# A nanobody on the helical face of a toxin

The nanobody covered a surface of its target, a toxin, formed by two helical stretches and the strand beside them, where hydrophobic side chains lay among charged ones.

Toxin sequence: MVQCKFTNSAKRDLEDITDYTLKHWGRQQTIKYLDEIHNKAMALSLNPNIGTLRNDIYPTLLSFPTKKHILYYLKQEYGIIIVRVLHKHMYYKLHNFPNLNNLK

Starting nanobody: QVQLVESGGGMVQPGGSLRLSCAASGFIFNSYLMSWVRRAPGKGPEWVSYIFYSFDLGLYADSVKGRFTISRDNAKNTLYLQMNSLKPEDTALYYCARDDTSTYKDDYWGQGTQVTVSS

A model of the two together, with the target as the first chain:
Amino acid sequence: MVQCKFTNSAKRDLEDITDYTLKHWGRQQTIKYLDEIHNKAMALSLNPNIGTLRNDIYPTLLSFPTKKHILYYLKQEYGIIIVRVLHKHMYYKLHNFPNLNNLK
Amino acid sequence: QVQLVESGGGMVQPGGSLRLSCAASGFIFNSYLMSWVRRAPGKGPEWVSYIFYSFDLGLYADSVKGRFTISRDNAKNTLYLQMNSLKPEDTALYYCARDDTSTYKDDYWGQGTQVTVSS
Repeated sequence: MVQCKFTNSAKRDLEDITDYTLKHWGRQQTIKYLDEIHNKAMALSLNPNIGTLRNDIYPTLLSFPTKKHILYYLKQEYGIIIVRVLHKHMYYKLHNFPNLNNLK
Repeated sequence: QVQLVESGGGMVQPGGSLRLSCAASGFIFNSYLMSWVRRAPGKGPEWVSYIFYSFDLGLYADSVKGRFTISRDNAKNTLYLQMNSLKPEDTALYYCARDDTSTYKDDYWGQGTQVTVSS
């Protein structure tokens, strides 16, 4: 089975999403949204090339949207690594992805 | 029948550690996301930690980051919460929860295990 891994930055992004959605949507909607994100991440690990290339941010970086956020990820031998999970309305910049060269 | 049984709570001094366990039965454990939720006296439920199907991805509320570690042992159908550097504000009834992702209703919860942090 292929793997989907998350960087520490992506994990922090998910924690922030969880805290926000719990406060504003309650537990049921938070669980639903986290499950949707998880299912999308697993689908991308099986078929990574359905994402959009973001060479404008970092060579070989891929992105794929969820309902409110964009998954940013890189292909790996084992599947994918998700490097950030950012709100759709957030403008990305190179400094938002400072450690991509050290991913495992 | 789905059962979740929490254990490992108790009384501890500030700065101490506890390890909570949740024994799960009656469902395919590794097919579900699992969480720890706590209810402090006079407060509503607070989501403490959440773990995906993979044990290498745990998520934490800001109030416990760096102090608590969630893990799961899918072979033993057991969820864990390692709590270090405990503070009086961590005093609560701690629940293990499984989420019903098909209906997003009626989460299965254990009866909880009490954690009390005081001098």

All structures and binding effects described here came from computation rather than measurement. Numbering is sequential along each chain, without an antibody scheme. Each mutant was made from, and compared with, the best nanobody so far, called the working design.

## CDR2 and CDR3 against the helices

With L57I, predicted binding came out about equal to that of the starting design. Leucine had rested on toxin F6 and K11, whereas isoleucine met L14 and E15 in a shifted pose. Nanobody S54 and F55 gained packing while S35 lost its hydrogen bond to toxin R27, changes that may have cancelled out. The mutation was not kept.

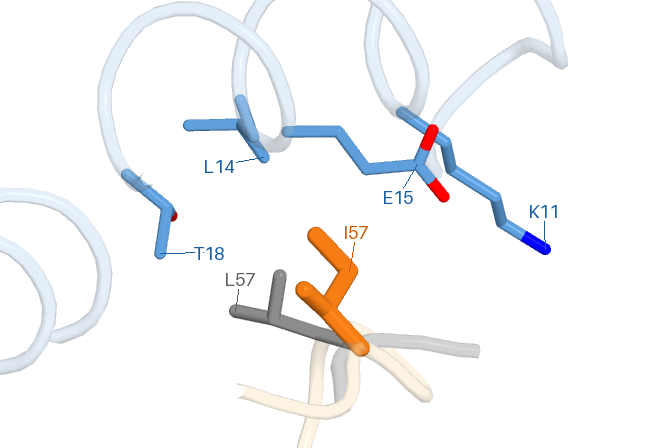
L57I near toxin K11, L14, E15 and T18, with the old nanobody laid onto the new pose, the old side chain gray, the new one orange and toxin residues blue. Here and below, any dashes link polar atoms that lie close in one sampled model; the description keeps to bonds found in a majority of the models.

In the L59F+K105T mutant, modelled recognition of the toxin roughly matched that of the working design. Phenylalanine extended the leucine's contact with toxin L14 to T18 and L34, and threonine lay against toxin Q28 as lysine had. The extra packing brought no evident benefit, and neither mutation was retained.

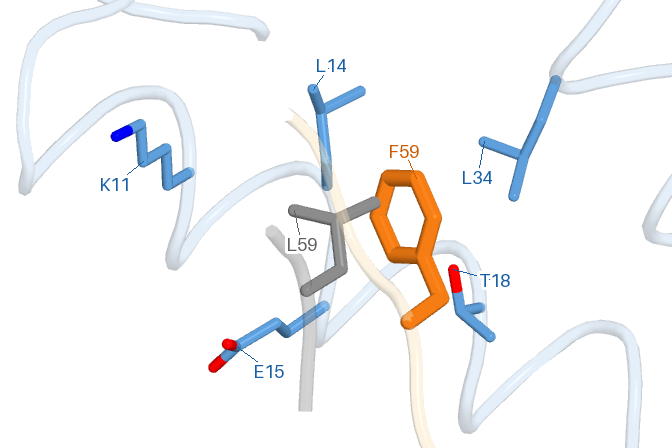
L59F among toxin K11, L14, E15, T18 and L34.

The nanobody bearing L59N+Y104I was predicted to engage the toxin far less tightly. Leucine had touched toxin L14, and tyrosine had covered toxin I31 and K32 while hydrogen bonding to D35. The mutant could not be placed reliably. Losing either a hydrophobic contact or the tyrosine's ring and hydroxyl could have been responsible.

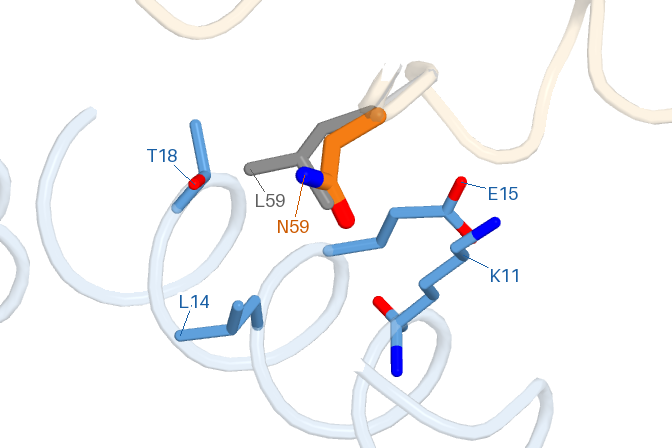
L59N laid onto the earlier pose, beside toxin K11, L14, E15 and T18.

Introduced into CDR3, D107W was a setback for computed binding. The aspartate had made no steady toxin contact, and the mutant had no dependable pose, so contacts did not explain the loss.

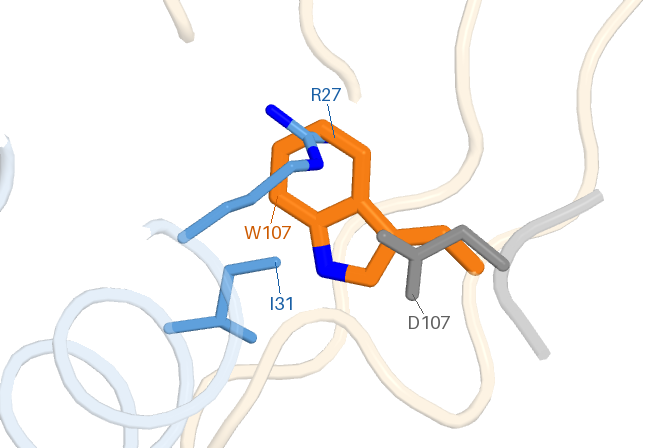
D107W superimposed on the earlier pose, near toxin R27 and I31.

## CDR1 and CDR2 along the helix from toxin R27 to M42

Predicted binding after S35T was far stronger. Serine had hydrogen bonded to toxin R27, which threonine only grazed. Elsewhere, nanobody Y50 gained packing on toxin T18, and S54 on toxin H38 and M42, while nanobody T103 lost a backbone hydrogen bond to toxin Q28. The added methyl group may have helped indirectly, by adjusting how CDR2 sat. This mutant became the working design.

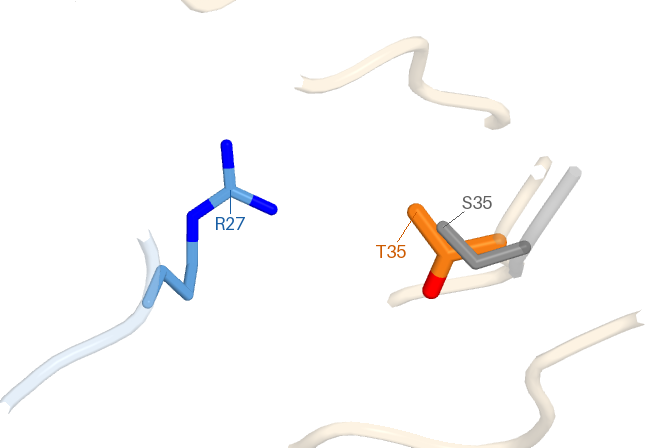
S35T beside toxin R27.

With T35S+Y53P, modelled binding came out stronger still. The restored serine regained its bond to toxin R27, and nanobody W47 picked up packing on toxin D19. Proline gave up the tyrosine's hydrogen bond to toxin D35 but stayed against H38. This new working design differed from the start only by Y53P, so its advantage over the start belonged to the proline, perhaps through a stiffer CDR2 loop.

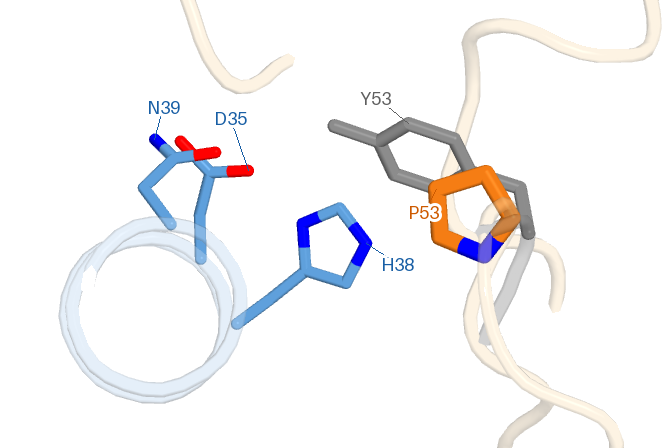
Y53P near toxin D35, H38 and N39.

In the L33T mutant, predicted recognition was far poorer. Leucine's packing against toxin L34 gave way to a hydrogen bond with toxin D35, and nanobody K65 gained contact with toxin E15. A polar bond, which must compete with water, was apparently a poor exchange for the leucine.

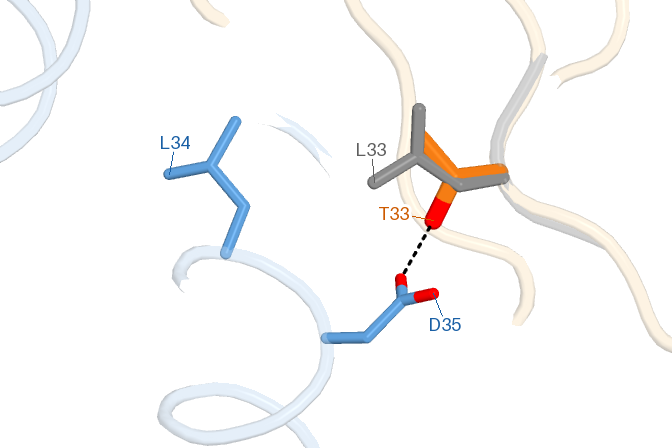
L33T beside toxin L34 and D35.

The nanobody bearing F55G+D99V was expected to hold the toxin far less tightly. Phenylalanine had covered toxin C4, F6, H38, A41 and M42, while glycine made no lasting contact. Aspartate had formed a salt bridge with toxin R27 and leaned on I31, both of which valine scarcely reached. The pose also shifted, and the loss could not be assigned to either mutation alone.

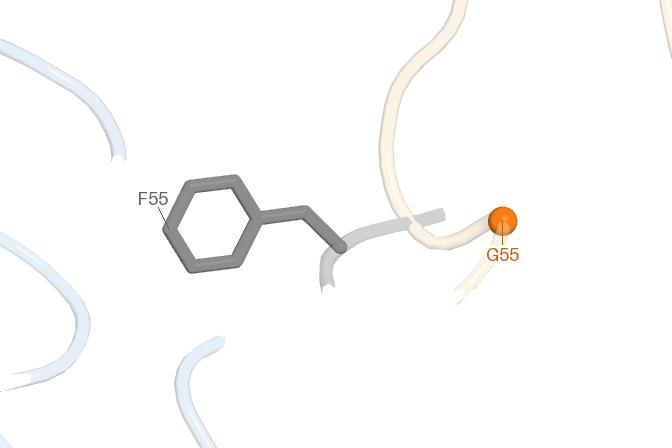
F55G with the old nanobody laid onto the new pose and no toxin residue close enough to draw.

## The loops facing toxin Q28, L34 and H38

Y104D was a neutral change for computed binding and was not kept. In this working design the tyrosine only brushed toxin Q28, and aspartate did the same, so there was probably little to lose.

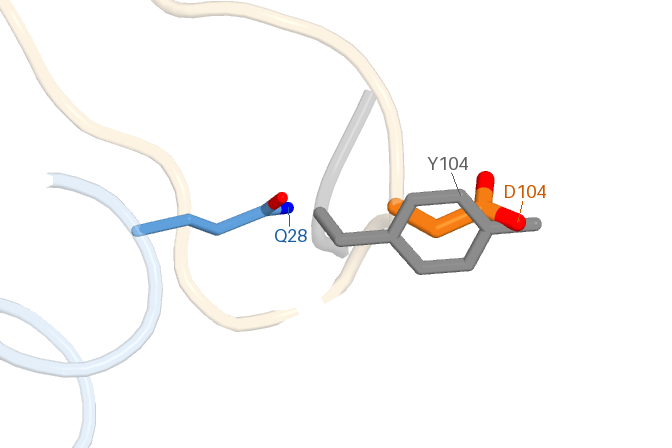
Y104D beside toxin Q28.

Modelled binding after L33V+S35E was far weaker. Leucine had met toxin L34 and serine had bonded to toxin R27, but the mutant found no convincing pose. Although glutamate might seem a natural partner for arginine, it may have been too long for the space, or valine too short to replace leucine.

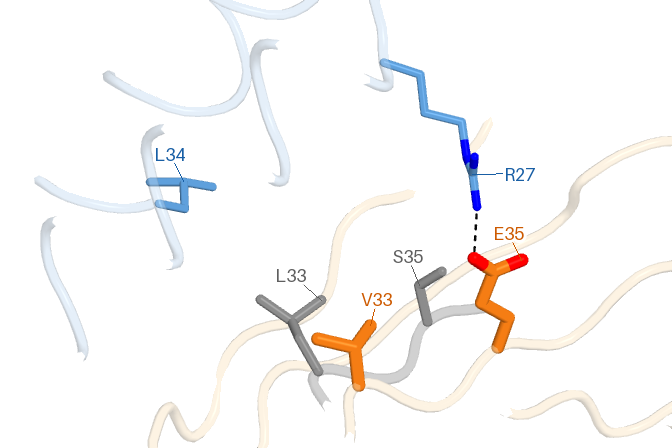
L33V+S35E near toxin R27 and L34.

With F55R, predicted binding came out far weaker than for the working design. No reliable pose remained once the ring spanning the toxin's strand and helix was replaced. A long, positively charged side chain probably suited the patch around toxin F6, H38 and M42 poorly.

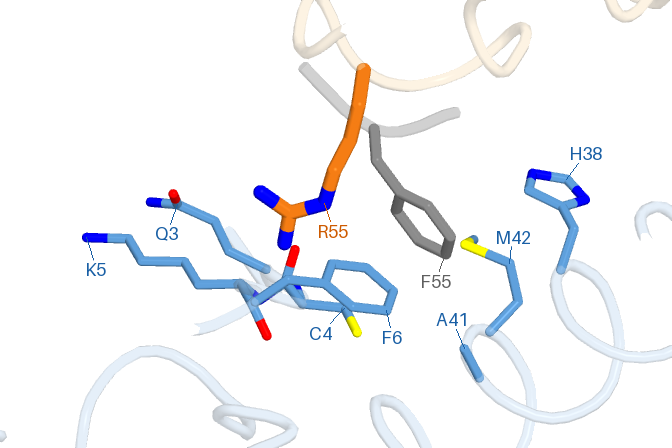
F55R laid onto the earlier pose, with toxin residues including C4, F6, H38, A41 and M42.

In the Y104M mutant, computed recognition was about equal to that of the working design, which stayed in place. A glancing contact with toxin Q28 became a backbone hydrogen bond. Together with Y104D, this suggested that the side chain mattered little in this background.

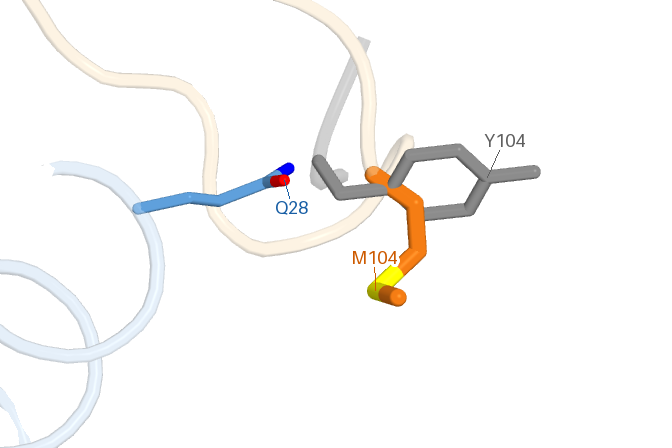
Y104M next to toxin Q28.

The nanobody bearing L33I was predicted to engage the toxin less tightly. Isoleucine lost the leucine's contact with toxin L34. Nanobody S54 also let go of toxin H38, and W47 lost packing on toxin D19, though nanobody D106 gained a salt bridge to toxin R27. Since both isomers are hydrophobic, shape was the likely issue: isoleucine, like threonine and valine, branches close to the backbone.

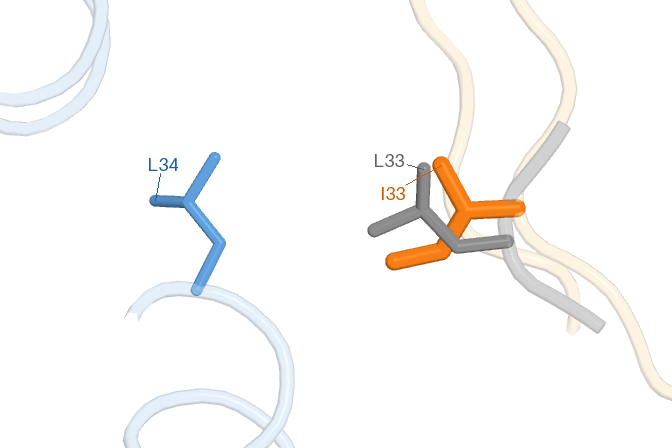
L33I beside toxin L34.

Introduced into CDR2, F55D was an improvement for modelled binding and was carried forward. Aspartate gave up the ring's contacts with toxin C4, F6 and A41, but still lay against H38 and M42 and added a hydrogen bond to H38. Nanobody L33 moved from toxin L34 to I31, and P53 came away from toxin H38. A short hydrogen bond acceptor apparently suited the histidine better than a broad ring or an arginine did.

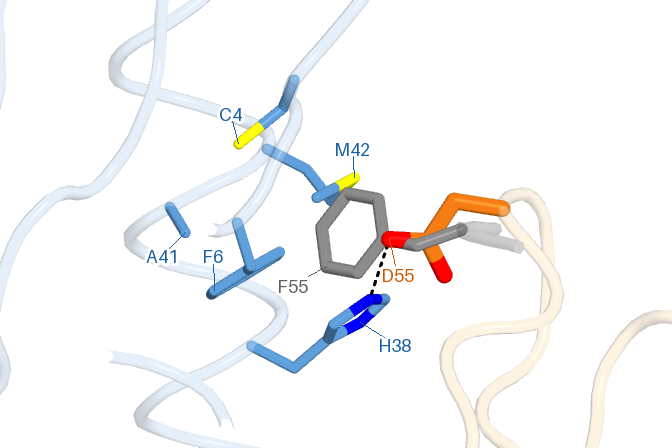
F55D among toxin C4, F6, H38, A41 and M42.

## Contacts at toxin R27 and around K11

Predicted binding after S35N was far weaker. Asparagine hydrogen bonded to toxin R27 just as serine had, and nanobody L59 gained packing on toxin L34, so the contacts did not account for the loss. The position may have had room only for small side chains.

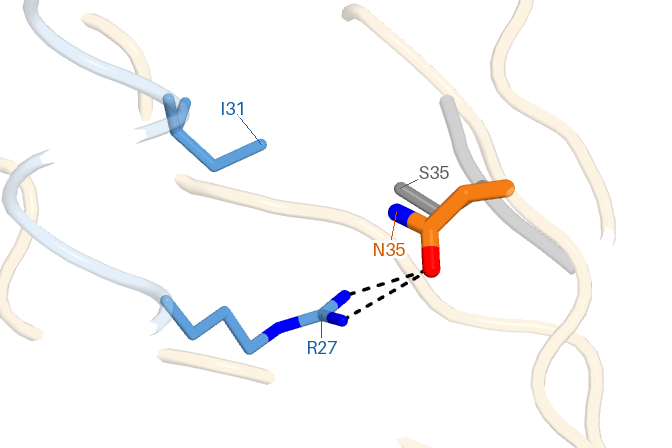
S35N near toxin R27 and I31.

With L57I, computed binding this time came out far weaker. Isoleucine kept the leucine's contacts with toxin F6 and K11, and nanobody L59 again reached toxin L34, leaving no obvious cause. The same mutation had been neutral in the starting design, so its predicted effect depended on the rest of the nanobody.

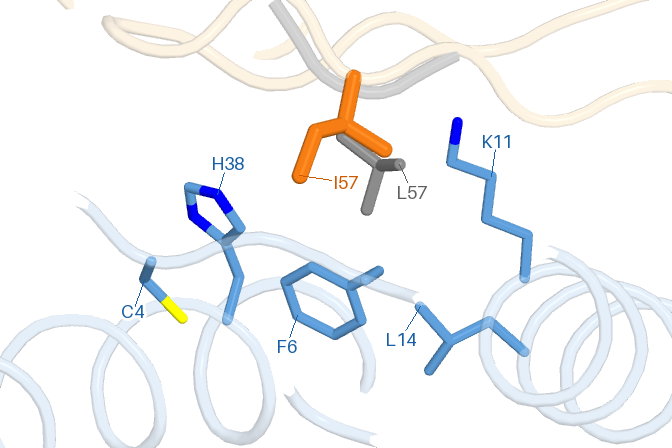
L57I among toxin C4, F6, K11, L14 and H38.

In the L59G+D107S mutant, modelled recognition was far poorer, and no trustworthy pose emerged. Leucine had rested on toxin L14 and E15, while the aspartate by now formed a salt bridge with toxin R27 and a hydrogen bond with Q28. Packing and charge were removed together, so their contributions could not be separated.

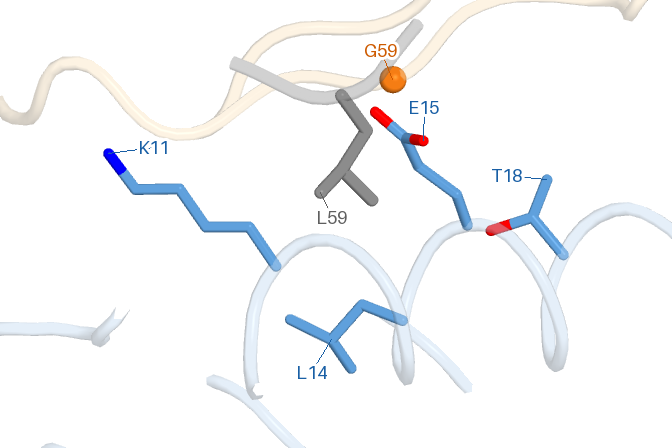
L59G laid onto the earlier pose, beside toxin K11, L14, E15 and T18.

## The interface as a whole

The best design was Y53P+F55D, which had a confidently modelled interface and was predicted to bind far more strongly than the start.

Final nanobody: QVQLVESGGGMVQPGGSLRLSCAASGFIFNSYLMSWVRRAPGKGPEWVSYIFPSDDLGLYADSVKGRFTISRDNAKNTLYLQMNSLKPEDTALYYCARDDTSTYKDDYWGQGTQVTVSS

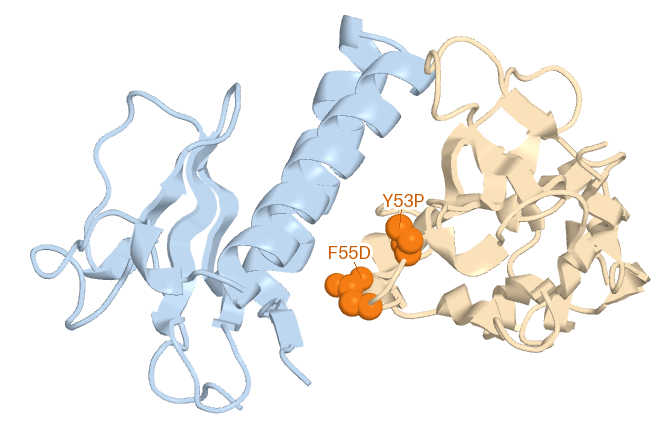
The final complex, with the toxin pale blue, the nanobody pale orange and the side chains of Y53P+F55D as orange spheres.

The predictions favored a nanobody with proline at 53 and aspartate at 55, the latter facing toxin H38 and M42. They favored leucine at 33, near toxin I31 and L34, and at 57, against toxin F6 and K11. Position 59 accepted leucine or phenylalanine over toxin L14. Around toxin R27, the preferred arrangement was a small hydroxyl side chain at 35, with aspartates at 99 and 107 supplying salt bridges. Nanobody W47, Y50, F52 and W109 added aromatic packing but were never varied. Position 104 tolerated change while it only skimmed the toxin, although in the final model its tyrosine again met toxin I31, K32 and D35.

The predictions argued against arginine at 55, asparagine at 35, branching near the backbone at 33 and, in the final background, isoleucine at 57. Glutamate at 35, glycine at 55, glycine or asparagine at 59, and valine at 99 also warranted caution, though each was seen only in a double mutant. Overall, the modelled surface rewarded side chains of fitting size and shape more reliably than it rewarded additional contacts.